Biochemist: The target is a bacterial carboxymuconolactone decarboxylase-like domain-containing protein: MSEYFYSLDARKHYKDLMEAQKDMFQAFITFNAEVFEKKSTLPRKIKELIAVGVAHTTQCPYCIEAHVKAAKKEGATDQEIAEAIFVAAALRAGGAFAHSTVAMGVLKREEGK

The starting antibody Fv, numbered sequentially along each chain, is: VH: EVQLVESGGGLVQPGGSLRLSCAASGFDLEQKVIHWVRQAPGKGLEWVGWIHSYYLVADYADSVKGRFTISADTSKNTAYLQMNSLRAEDTAVYYCARRLERALYWGQGTLVTVSS VL: DIQMTQSPSSLSASVGDRVTITCRASQDISIYVAWYQQKPGKAPKLLIYSASTLDSGVPSRFSGSGSGTDFTLTISSLQPEDFATYYCQQGLKFSATFGQGTKVEIK

This is the structural model for those sequences.
Amino acid sequence: MSEYFYSLDARKHYKDLMEAQKDMFQAFITFNAEVFEKKSTLPRKIKELIAVGVAHTTQCPYCIEAHVKAAKKEGATDQEIAEAIFVAAALRAGGAFAHSTVAMGVLKREEGK
Amino acid sequence: EVQLVESGGGLVQPGGSLRLSCAASGFDLEQKVIHWVRQAPGKGLEWVGWIHSYYLVADYADSVKGRFTISADTSKNTAYLQMNSLRAEDTAVYYCARRLERALYWGQGTLVTVSS
Amino acid sequence: DIQMTQSPSSLSASVGDRVTITCRASQDISIYVAWYQQKPGKAPKLLIYSASTLDSGVPSRFSGSGSGTDFTLTISSLQPEDFATYYCQQGLKFSATFGQGTKVEIK
């Protein structure tokens, strides 16, 4: 068995979280099912590909594993999943690029002094 | 088609153990909530417990807590009810059910009889 | 635990009659009630979820209404295949609780 960045054994602790806050835990499960399991405007495949992109932005390895598996089950191809990942990469890089205007603004203010 | 099929029921003596299976077909058990509900002969429906197959969290009715354990093996698309320290009042048809739309979609049931 | 109190426990009716079964929750459960039909020797079958939404394939003579604590299942014109026991269930909590059942019998 390969080791992950986060242990698969860590999921054993969800029972501890539910024991500490049962109603909130169950509300989260219910909300999650509403988003992904109910018939909706977006096809399930599209929602799972969005979830793959979001999970790469939030950097959640548990979410990545779950939603990549779900996307495959909904018929997403490896190419579609990879493209969703690159959309997330583009937006993260774009965030740094777009925030350069803050840095350039500081530089220009310093020149006026 | 979407189905749940229970198996493993039978006759068992008080204090004994039995393991029930709930095999899912037509849908993937992964990340689903499965309930166990029982019905004693001539009686109403009694919730036994539930499991979430991804978070591996479960909860139980007070009447079975500490004696019954629900588990899931998503590689076999099957949930299980392990029943220990069985009592005469545990005699019932046991159903598994999928939770969807805050409601239950039921299997066929399997009979457990606890008798000396 | 949320208790579900179902009324009546039994009723006798003729084919073509309008039948009404009520269910009262011990606390506000919004619209989260489900109704099931069970025939002898068979598993319960879902009729209605979220108080008023018919499950797929359920005849339109079945309807549900209510919110909060008071809920109603109605069969507008009873058919021979509708003689069964009916249960309500609260779907708010995962620890599902059921009404005690209503047996609908032939008159």
């Amino acid at each position: 068995m390969s080791e992950y960045f986060y242990s698969l054994d860590a999921r054993k602790h969800y029972k501890d979280l539910m024991e500490a806050q049962k109603d909130m835990f169950q509300a989260f499960i219910t909300f999650n099912a509403e988003v992904f399991e109910k018939k909706s405007t977006l096809p399930r495949k599209i929602k799972e590909l969005i979830a793959v992109g979001v999970a790469h932005t939030t950097q959640c390895p548990y979410c990545i594993e779950a939603h990549v598996k779900a996307a495959k089950k909904e018929g997403a191809t490896d190419q579609e999943i990879a493209e969703a990942i690159f959309v997330a990469a583009a937006l993260r890089a774009g965030g740094a690029f777009a925030h350069s205007t803050v840095a350039m603004g500081v530089l220009k203010r310093e020149e006026g002094k | 088609e979407v189905q749940l099929v229970e198996s493993g029921g039978g006759l068992v003596q008080p204090g004994g153990s039995l393991r029930l299976s709930c095999a899912a077909s037509g849908f993937d058990l992964e990340q689903k909530v499965i309930h166990w509900v029982r019905q004693a002969p001539g009686k109403g429906l009694e919730w036994v417990g539930w499991i979430h197959s991804y978070y591996l969290v479960a909860d139980y009715a007070d009447s079975v807590k500490g004696r019954f354990t629900i588990s899931a093996d998503t590689s076999k698309n099957t949930a299980y009810l392990q029943m220990n320290s069985l009592r005469a009042e545990d005699t019932a048809v046991y159903y598994c059910a999928r939770r969807l739309e805050r409601a239950l979609y039921w299997g066929q049931g399997t009979l457990v009889t606890v008798s000396s | 635990d949320i208790q579900m109190t179902q009324s009546p426990s039994s009723l006798s009716a003729s084919v073509g009659d309008r039948v009404t079964i009520t269910c009262r929750a011990s606390q506000d459960i919004s619209i989260y009630v489900a109704w099931y039909q069970q025939k002898p020797g068979k598993a319960p079958k879902l009729l209605i979820y979220s108080a008023s939404t018919l499950d797929s394939g359920v005849p339109s003579r079945f309807s549900g209404s209510g919110s909060g604590t008071d809920f109603t299942l109605t069969i507008s014109s009873l058919q021979p295949e509708d003689f069964a026991t009916y249960y309500c269930q609260q779907g708010l909590k995962f620890s599902a609780t059921f009404g005690q059942g209503t047996k609908v019998e032939i008159k």

Structural biologist: All structures and binding effects here are computed predictions, untested by experiment.

Biochemist: What does heavy Y55T/light F94L do? Heavy Y55 rests against target Y14, F25 and I29, and light F94 against target Q26 and I29.

Structural biologist: Predicted binding is essentially unchanged, so the starting design remains the parent, the one we build on. Threonine loses target I29, leucine keeps both contacts, and heavy Y54 and D59 gain contacts with target Y14 and M18, respectively, which may compensate.

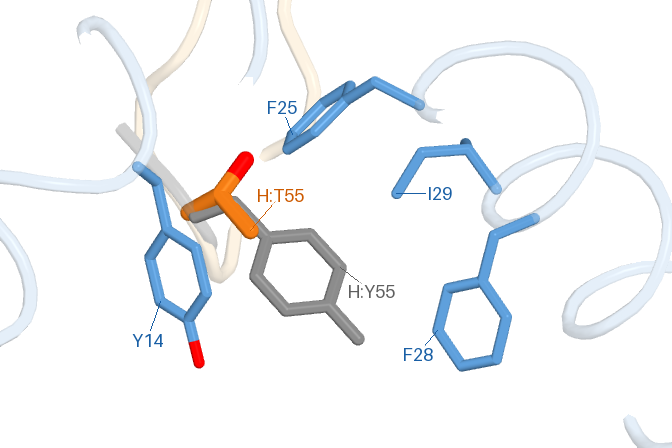
Heavy Y55T beside target Y14, F25 and I29, with the old side chain gray, the new one orange and target residues blue. Throughout, dashed lines are the polar contacts of just the one model drawn; only those that persist from model to model count as bonds in the text.

Biochemist: And heavy K32S/A58T? The lysine lies against target E37, close to the positive target R44, while the alanine grazes target M18.

Structural biologist: This variant is a better predicted binder and becomes the parent. Serine hydrogen-bonds to target E37, and threonine still only grazes target M18. Heavy E30 and E101 gain salt bridges to target R11 and K38, and heavy R99 hydrogen-bonds to target T30, though heavy W50 loses target I29. Relief of repulsion from target R44 is a plausible reason, but neither substitution is seen alone.

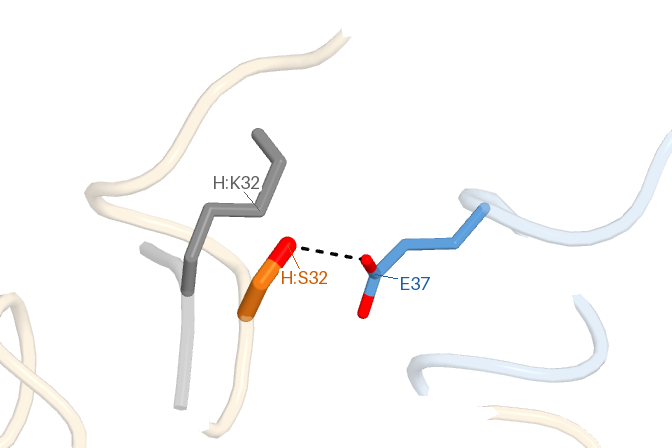
Heavy K32S beside target E37.

Biochemist: What about heavy Q31R/Y54W/L56E? The glutamine brushes target E37 and R44. The tyrosine touches target R11 and A66, with a backbone hydrogen bond to the former, and the leucine also meets target R11.

Structural biologist: The predicted effect is positive, and all three carry forward. Arginine contacts target A66 and hydrogen-bonds to its backbone. Tryptophan keeps the tyrosine's contacts and adds target E65 and K69, while glutamate stays against target R11. Broader coverage of this helical surface may outweigh the lost bridge between heavy E30 and target R11.

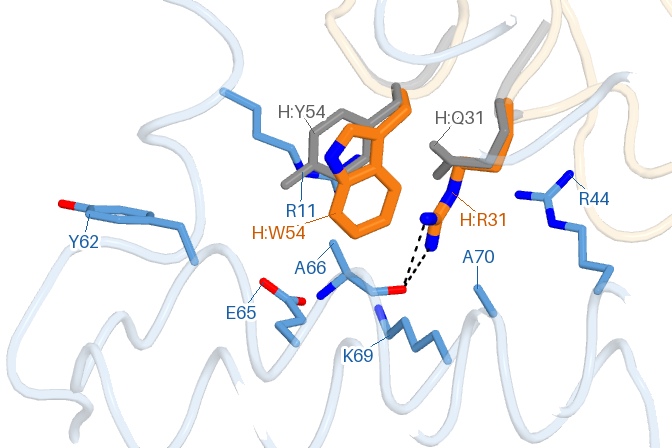
Heavy Y54W/Q31R among target R11, E65, A66 and K69.

Biochemist: How does heavy S32K/light F94L fare? The serine hydrogen-bonds to target E37, and the phenylalanine touches target Q26 and I29.

Structural biologist: It is predicted to weaken binding greatly, so the parent stays. Leucine keeps both contacts. Lysine forms a salt bridge with target E37 but sits near target R44, and heavy R98 loses its own bridge to that glutamate. Lysine is the likelier culprit, since the leucine was tolerated in the first variant.

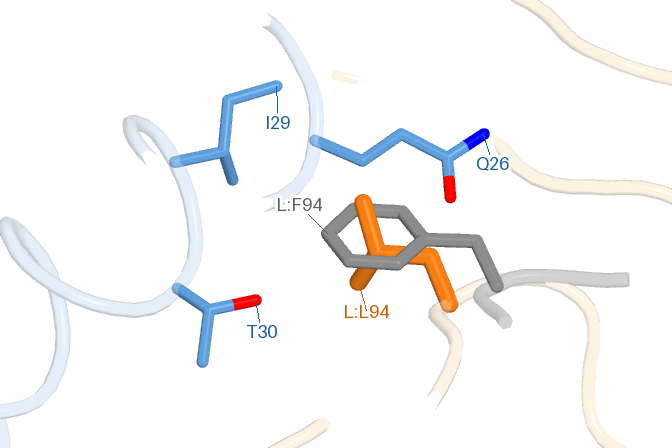
Light F94L beside target Q26, I29 and T30.

Biochemist: Take heavy S32K/D59W/R102Y. In the parent, these positions hydrogen-bond to target E37, pair with target K22 and touch target T30, respectively.

Structural biologist: That is a much poorer predicted binder. Lysine again bridges to target E37, which heavy R98 no longer bridges and heavy L100 no longer touches. Tryptophan lies against target M18 and K22 without a salt bridge, and tyrosine retains target T30. The added bulk apparently cannot replace the disrupted charge pairs.

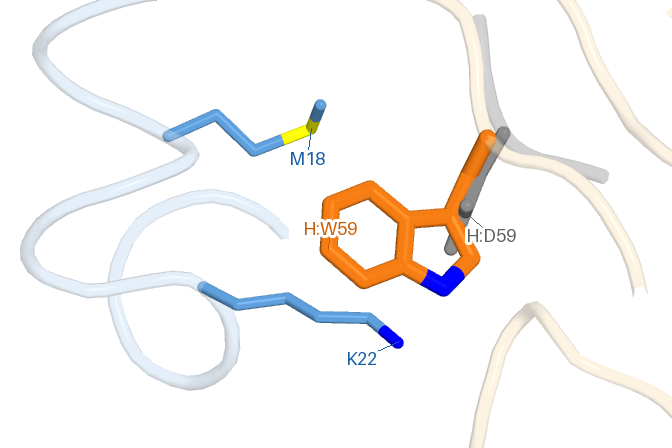
Heavy D59W beside target M18 and K22.

Biochemist: Heavy Y55E/light F94Y changes the ring on target Y14, F25 and I29 and the ring on target Q26 and I29. What happens?

Structural biologist: The predicted effect is strongly negative. The antibody cannot be placed reliably, so there are no new contacts to interpret. Burying a charge in a hydrophobic patch would be costly, though the added light-chain hydroxyl could also matter.

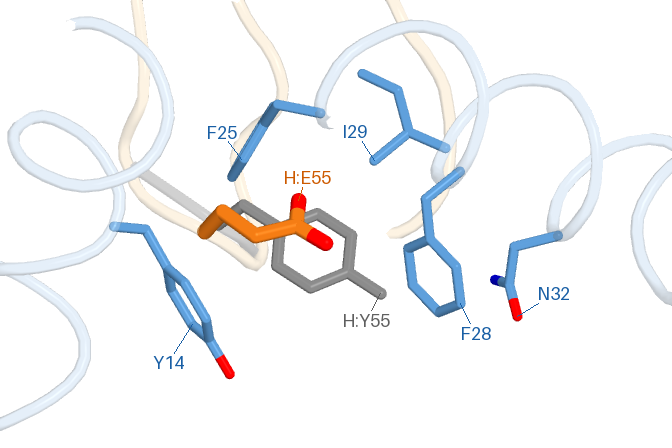
Heavy Y55E near target Y14, F25, F28 and I29.

Biochemist: And heavy R31M/light K93R? The arginine hydrogen-bonds to the backbone of target A66, and the lysine pairs with target D23.

Structural biologist: This pair is predicted to weaken binding. Light R93 preserves the salt bridge. Methionine still touches target A66, but its side chain cannot donate the hydrogen bond, which may explain the decline.

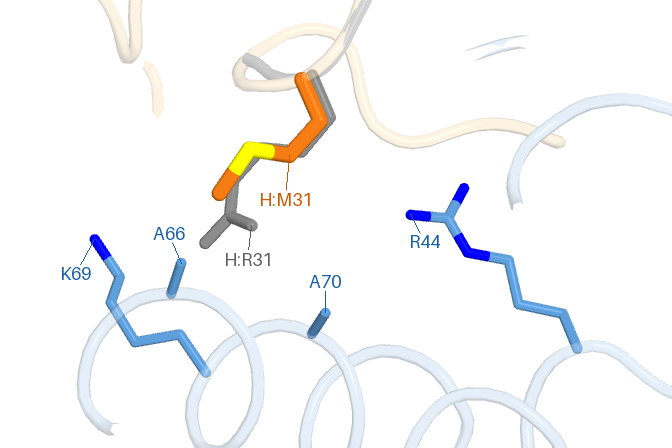
Heavy R31M near target R44, A66, K69 and A70.

Biochemist: What of heavy D28N/R31Q/S32R? The aspartate bridges to target K73, while the other two hydrogen-bond to target A66 and E37.

Structural biologist: It makes a far poorer predicted binder. Asparagine touches target K73 without a salt bridge, and heavy E30 switches from that lysine to target R11. Glutamine only skims target E37 and A66. Heavy R32 pairs with target E37 but approaches target R44, so lost bonds and repulsion probably add up.

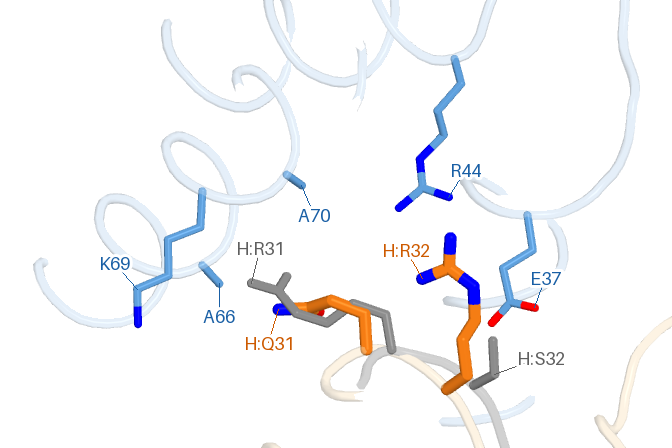
Heavy R31Q/S32R near target E37, R44 and A66.

Biochemist: Consider heavy S32R/heavy W50V/light F94H. The serine bonds to target E37, the tryptophan touches target M18, and the phenylalanine covers target Q26 and I29.

Structural biologist: Binding is predicted to weaken sharply, and no dependable arrangement of the complex emerges. Reduced hydrophobic coverage and a positive charge near target R44 are both plausible causes.

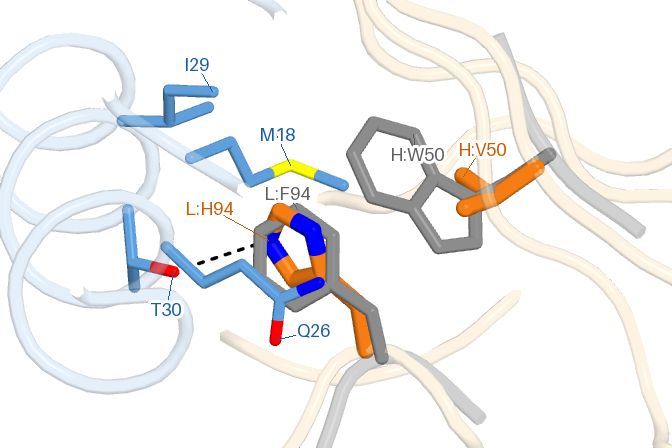
Light F94H/heavy W50V near target M18, Q26, I29 and T30.

Biochemist: How about heavy E30D/S32K/E56L? These positions pair with target K73, hydrogen-bond to target E37 and lean on target R11, respectively.

Structural biologist: Here the predicted effect is large and negative. Aspartate keeps the bridge, but leucine hardly reaches target R11, and heavy W54 loses target E65. Lysine pairs with target E37, again near target R44. Every variant putting a long positive side chain back at heavy 32 has fared badly, suggesting that it fits poorly even when a salt bridge forms.

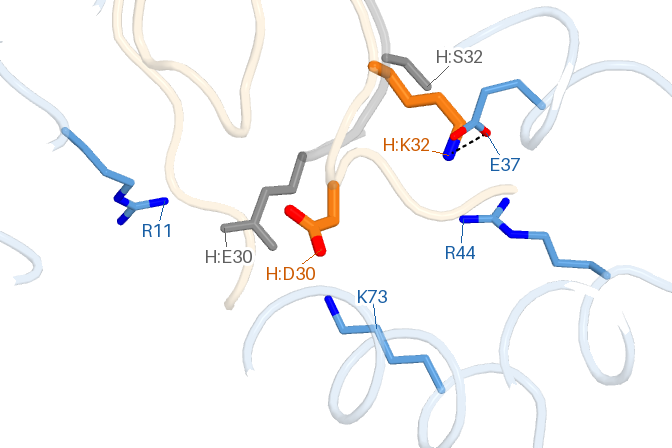
Heavy S32K/E30D near target R11, E37, R44 and K73.

Biochemist: And heavy E30R/heavy V57I/light F94L? The glutamate pairs with target K73, the valine nestles among target Y14, K15, M18 and F25, and the phenylalanine meets target Q26 and I29.

Structural biologist: This is a much poorer predicted binder, with no trustworthy placement on the target. Arginine might repel target K73, and isoleucine might crowd the valine's site, but there are no contacts to confirm either idea.

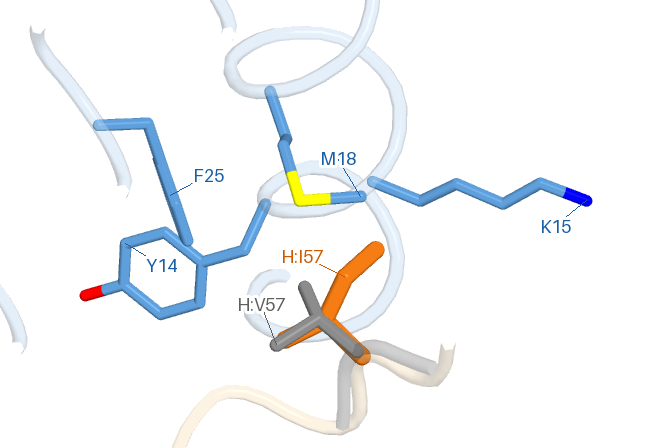
Heavy V57I among target Y14, K15, M18 and F25.

Biochemist: What does heavy E101N/heavy R102Q/light S30N do? The glutamate sits near the similarly charged target E34, the arginine touches target T30, and the serine has no consistent partner.

Structural biologist: It is predicted to strengthen binding, and this variant becomes the parent. Heavy N101 hydrogen-bonds to target K38, heavy Q102 keeps target T30, and light N30 still makes no lasting contact. Trading repulsion for a neutral hydrogen bond is the likely benefit, although the three substitutions cannot be separated.

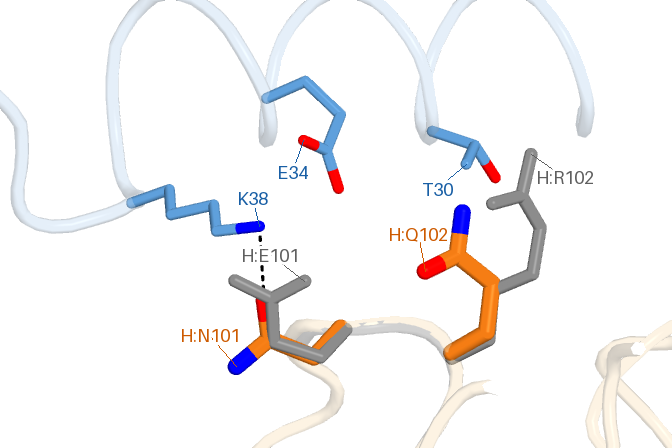
Heavy E101N/R102Q beside target T30, E34 and K38.

Biochemist: What about heavy S32G/V57L/R99V? The serine bonds to target E37, the valine contacts target Y14, K15, M18 and F25, and the arginine now just brushes target T30.

Structural biologist: The predicted effect is strongly negative, and the modeled complex is too uncertain to read. Glycine removes the bonding hydroxyl and may loosen the loop, while leucine may fit less well than the compact valine.

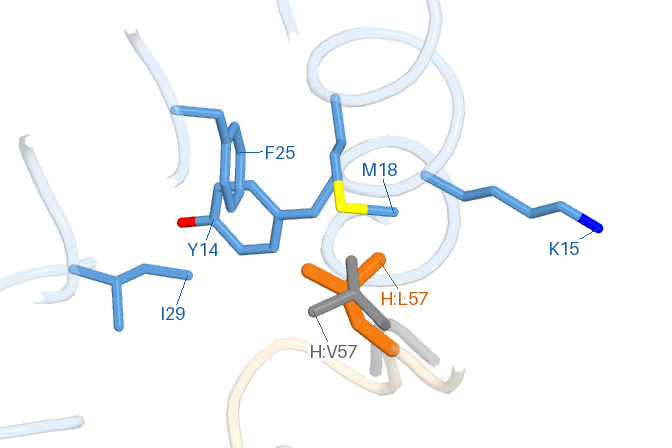
Heavy V57L among target Y14, K15, M18 and F25.

Biochemist: Take heavy R98I/heavy Q102D/light Y49I. The arginine bridges to target E37, the glutamine touches target T30, and the framework tyrosine grazes target K38.

Structural biologist: Together they are predicted to weaken binding greatly. None of the new residues holds a stable contact, and heavy S32 and L100 also let go of target E37. The interactions around that glutamate may depend on one another.

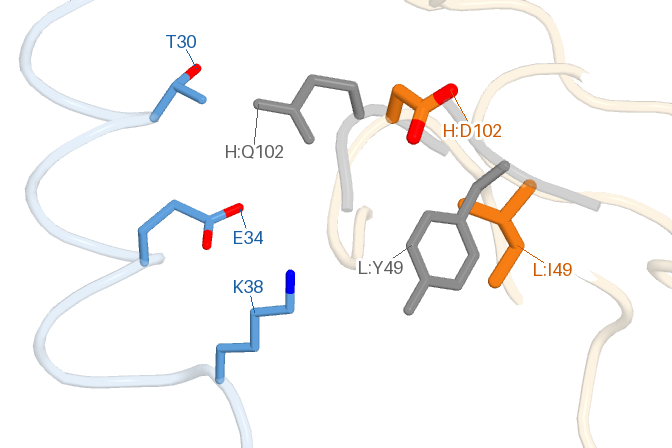
Heavy Q102D/light Y49I near target T30, E34 and K38.

Biochemist: And heavy W50I/heavy H52D/light F94M? The tryptophan meets target M18, the histidine target I29, and the phenylalanine target Q26 and I29.

Structural biologist: The result is a far poorer predicted binder whose position on the target is unresolved. Removing three rings and introducing a charge near target I29 probably spoils the hydrophobic fit.

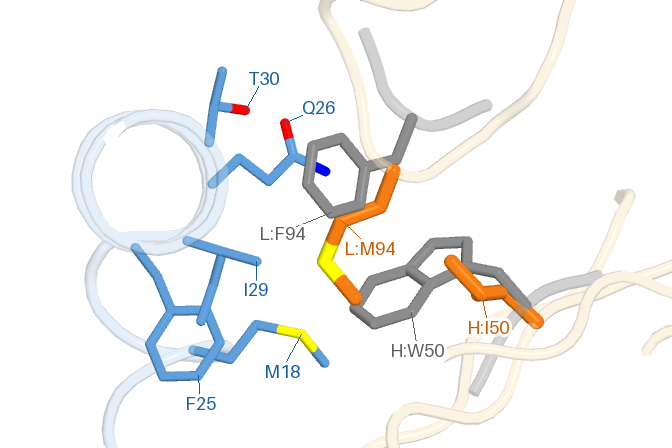
Light F94M/heavy W50I near target M18, F25, Q26 and I29.

Biochemist: How does heavy D59E/heavy R99G/light F94H fare? The aspartate pairs with target K22, the arginine skims target T30, and the phenylalanine rests on target Q26 and I29.

Structural biologist: Its predicted effect is negative. Glutamate keeps the bridge, and histidine keeps both contacts while adding a hydrogen bond to target T30. Glycine has no regular partner, and heavy L100 loses target K38. The contacts explain this poorly, though glycine might make the loop too flexible.

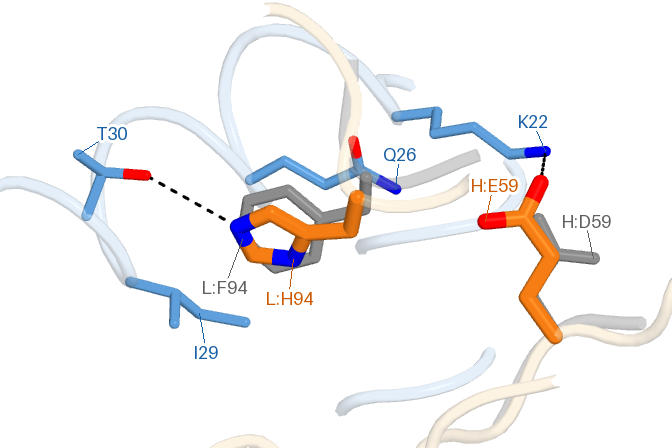
Light F94H/heavy D59E near target K22, Q26, I29 and T30.

Biochemist: What of heavy D28W/Y55W/R99L? The aspartate bridges to target K73, the tyrosine covers target Y14, F25 and I29, and the arginine grazes target T30.

Structural biologist: It is a poorer predicted binder. Heavy W28 spreads over target K69, A70 and K73, and heavy W55 adds target F28, while leucine makes no lasting contact. However, both salt bridges to target K73 disappear, and heavy H52 loses target I29. Extra surface apparently does not repay those losses.

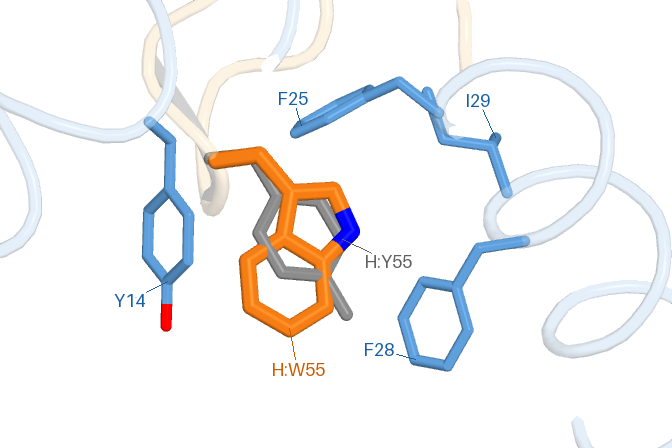
Heavy Y55W beside target Y14, F25, F28 and I29.

Biochemist: And heavy S32D/Y55S/V57N? The serine bonds to target E37. The other two share target Y14 and F25, with tyrosine also on target I29 and valine on target K15 and M18.

Structural biologist: Binding is predicted to weaken substantially. Aspartate puts a negative charge against target E37, heavy S55 retains only target Y14, and asparagine only target K15 and M18. Heavy E30 also loses its bridge to target K73. Repulsion and reduced coverage of target F25 probably both contribute.

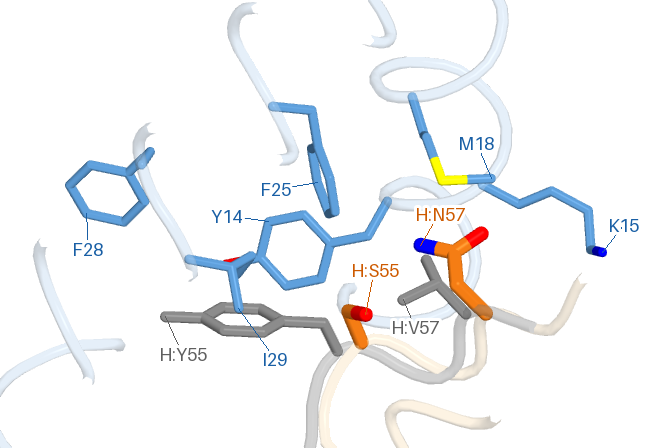
Heavy V57N/Y55S near target Y14, K15, M18, F25 and I29.

Biochemist: Which design is best overall?

Structural biologist: The one carrying heavy Q31R/K32S/Y54W/L56E/A58T/E101N/R102Q and light S30N. It is a far better predicted binder than the start, with moderate confidence in its modeled interface. Its sequence is: VH: EVQLVESGGGLVQPGGSLRLSCAASGFDLERSVIHWVRQAPGKGLEWVGWIHSWYEVTDYADSVKGRFTISADTSKNTAYLQMNSLRAEDTAVYYCARRLNQALYWGQGTLVTVSS VL: DIQMTQSPSSLSASVGDRVTITCRASQDINIYVAWYQQKPGKAPKLLIYSASTLDSGVPSRFSGSGSGTDFTLTISSLQPEDFATYYCQQGLKFSATFGQGTKVEIK

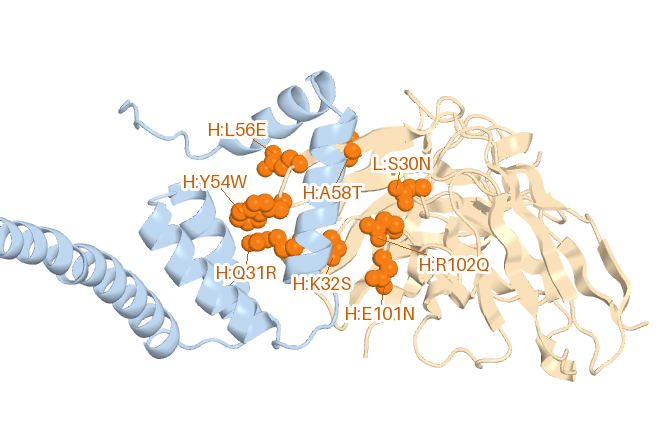
The final complex, with the target pale blue, the binder pale orange and side chains that differ from the start as orange spheres.

Biochemist: So what does this target want from a binder?

Structural biologist: The predictions favor hydrophobic coverage of target Y14, M18, F25 and I29, supplied by rings at heavy 50, 52 and 55 and light 94, plus a compact valine at heavy 57. There is some latitude, since heavy Y55T/light F94L is tolerated in the starting design. Around target A66, they favor a broad aromatic at heavy 54 and a long hydrogen-bond donor, arginine, at heavy 31.

At target E37, the preferred arrangement is a small hydroxyl at heavy 32 alongside the positive heavy R98 and nonpolar heavy L100. A neutral amide at heavy 101 suits the space near target E34 and K38. Acids at heavy 28 and 30 meet target K73, another at heavy 59 meets target K22, and a positive residue at light 93 meets target D23.

The predictions disfavor either charge or glycine at heavy 32, acids in the hydrophobic patch, and trading salt bridges for bulk. Because every variant combines substitutions, these preferences for individual positions remain inferences.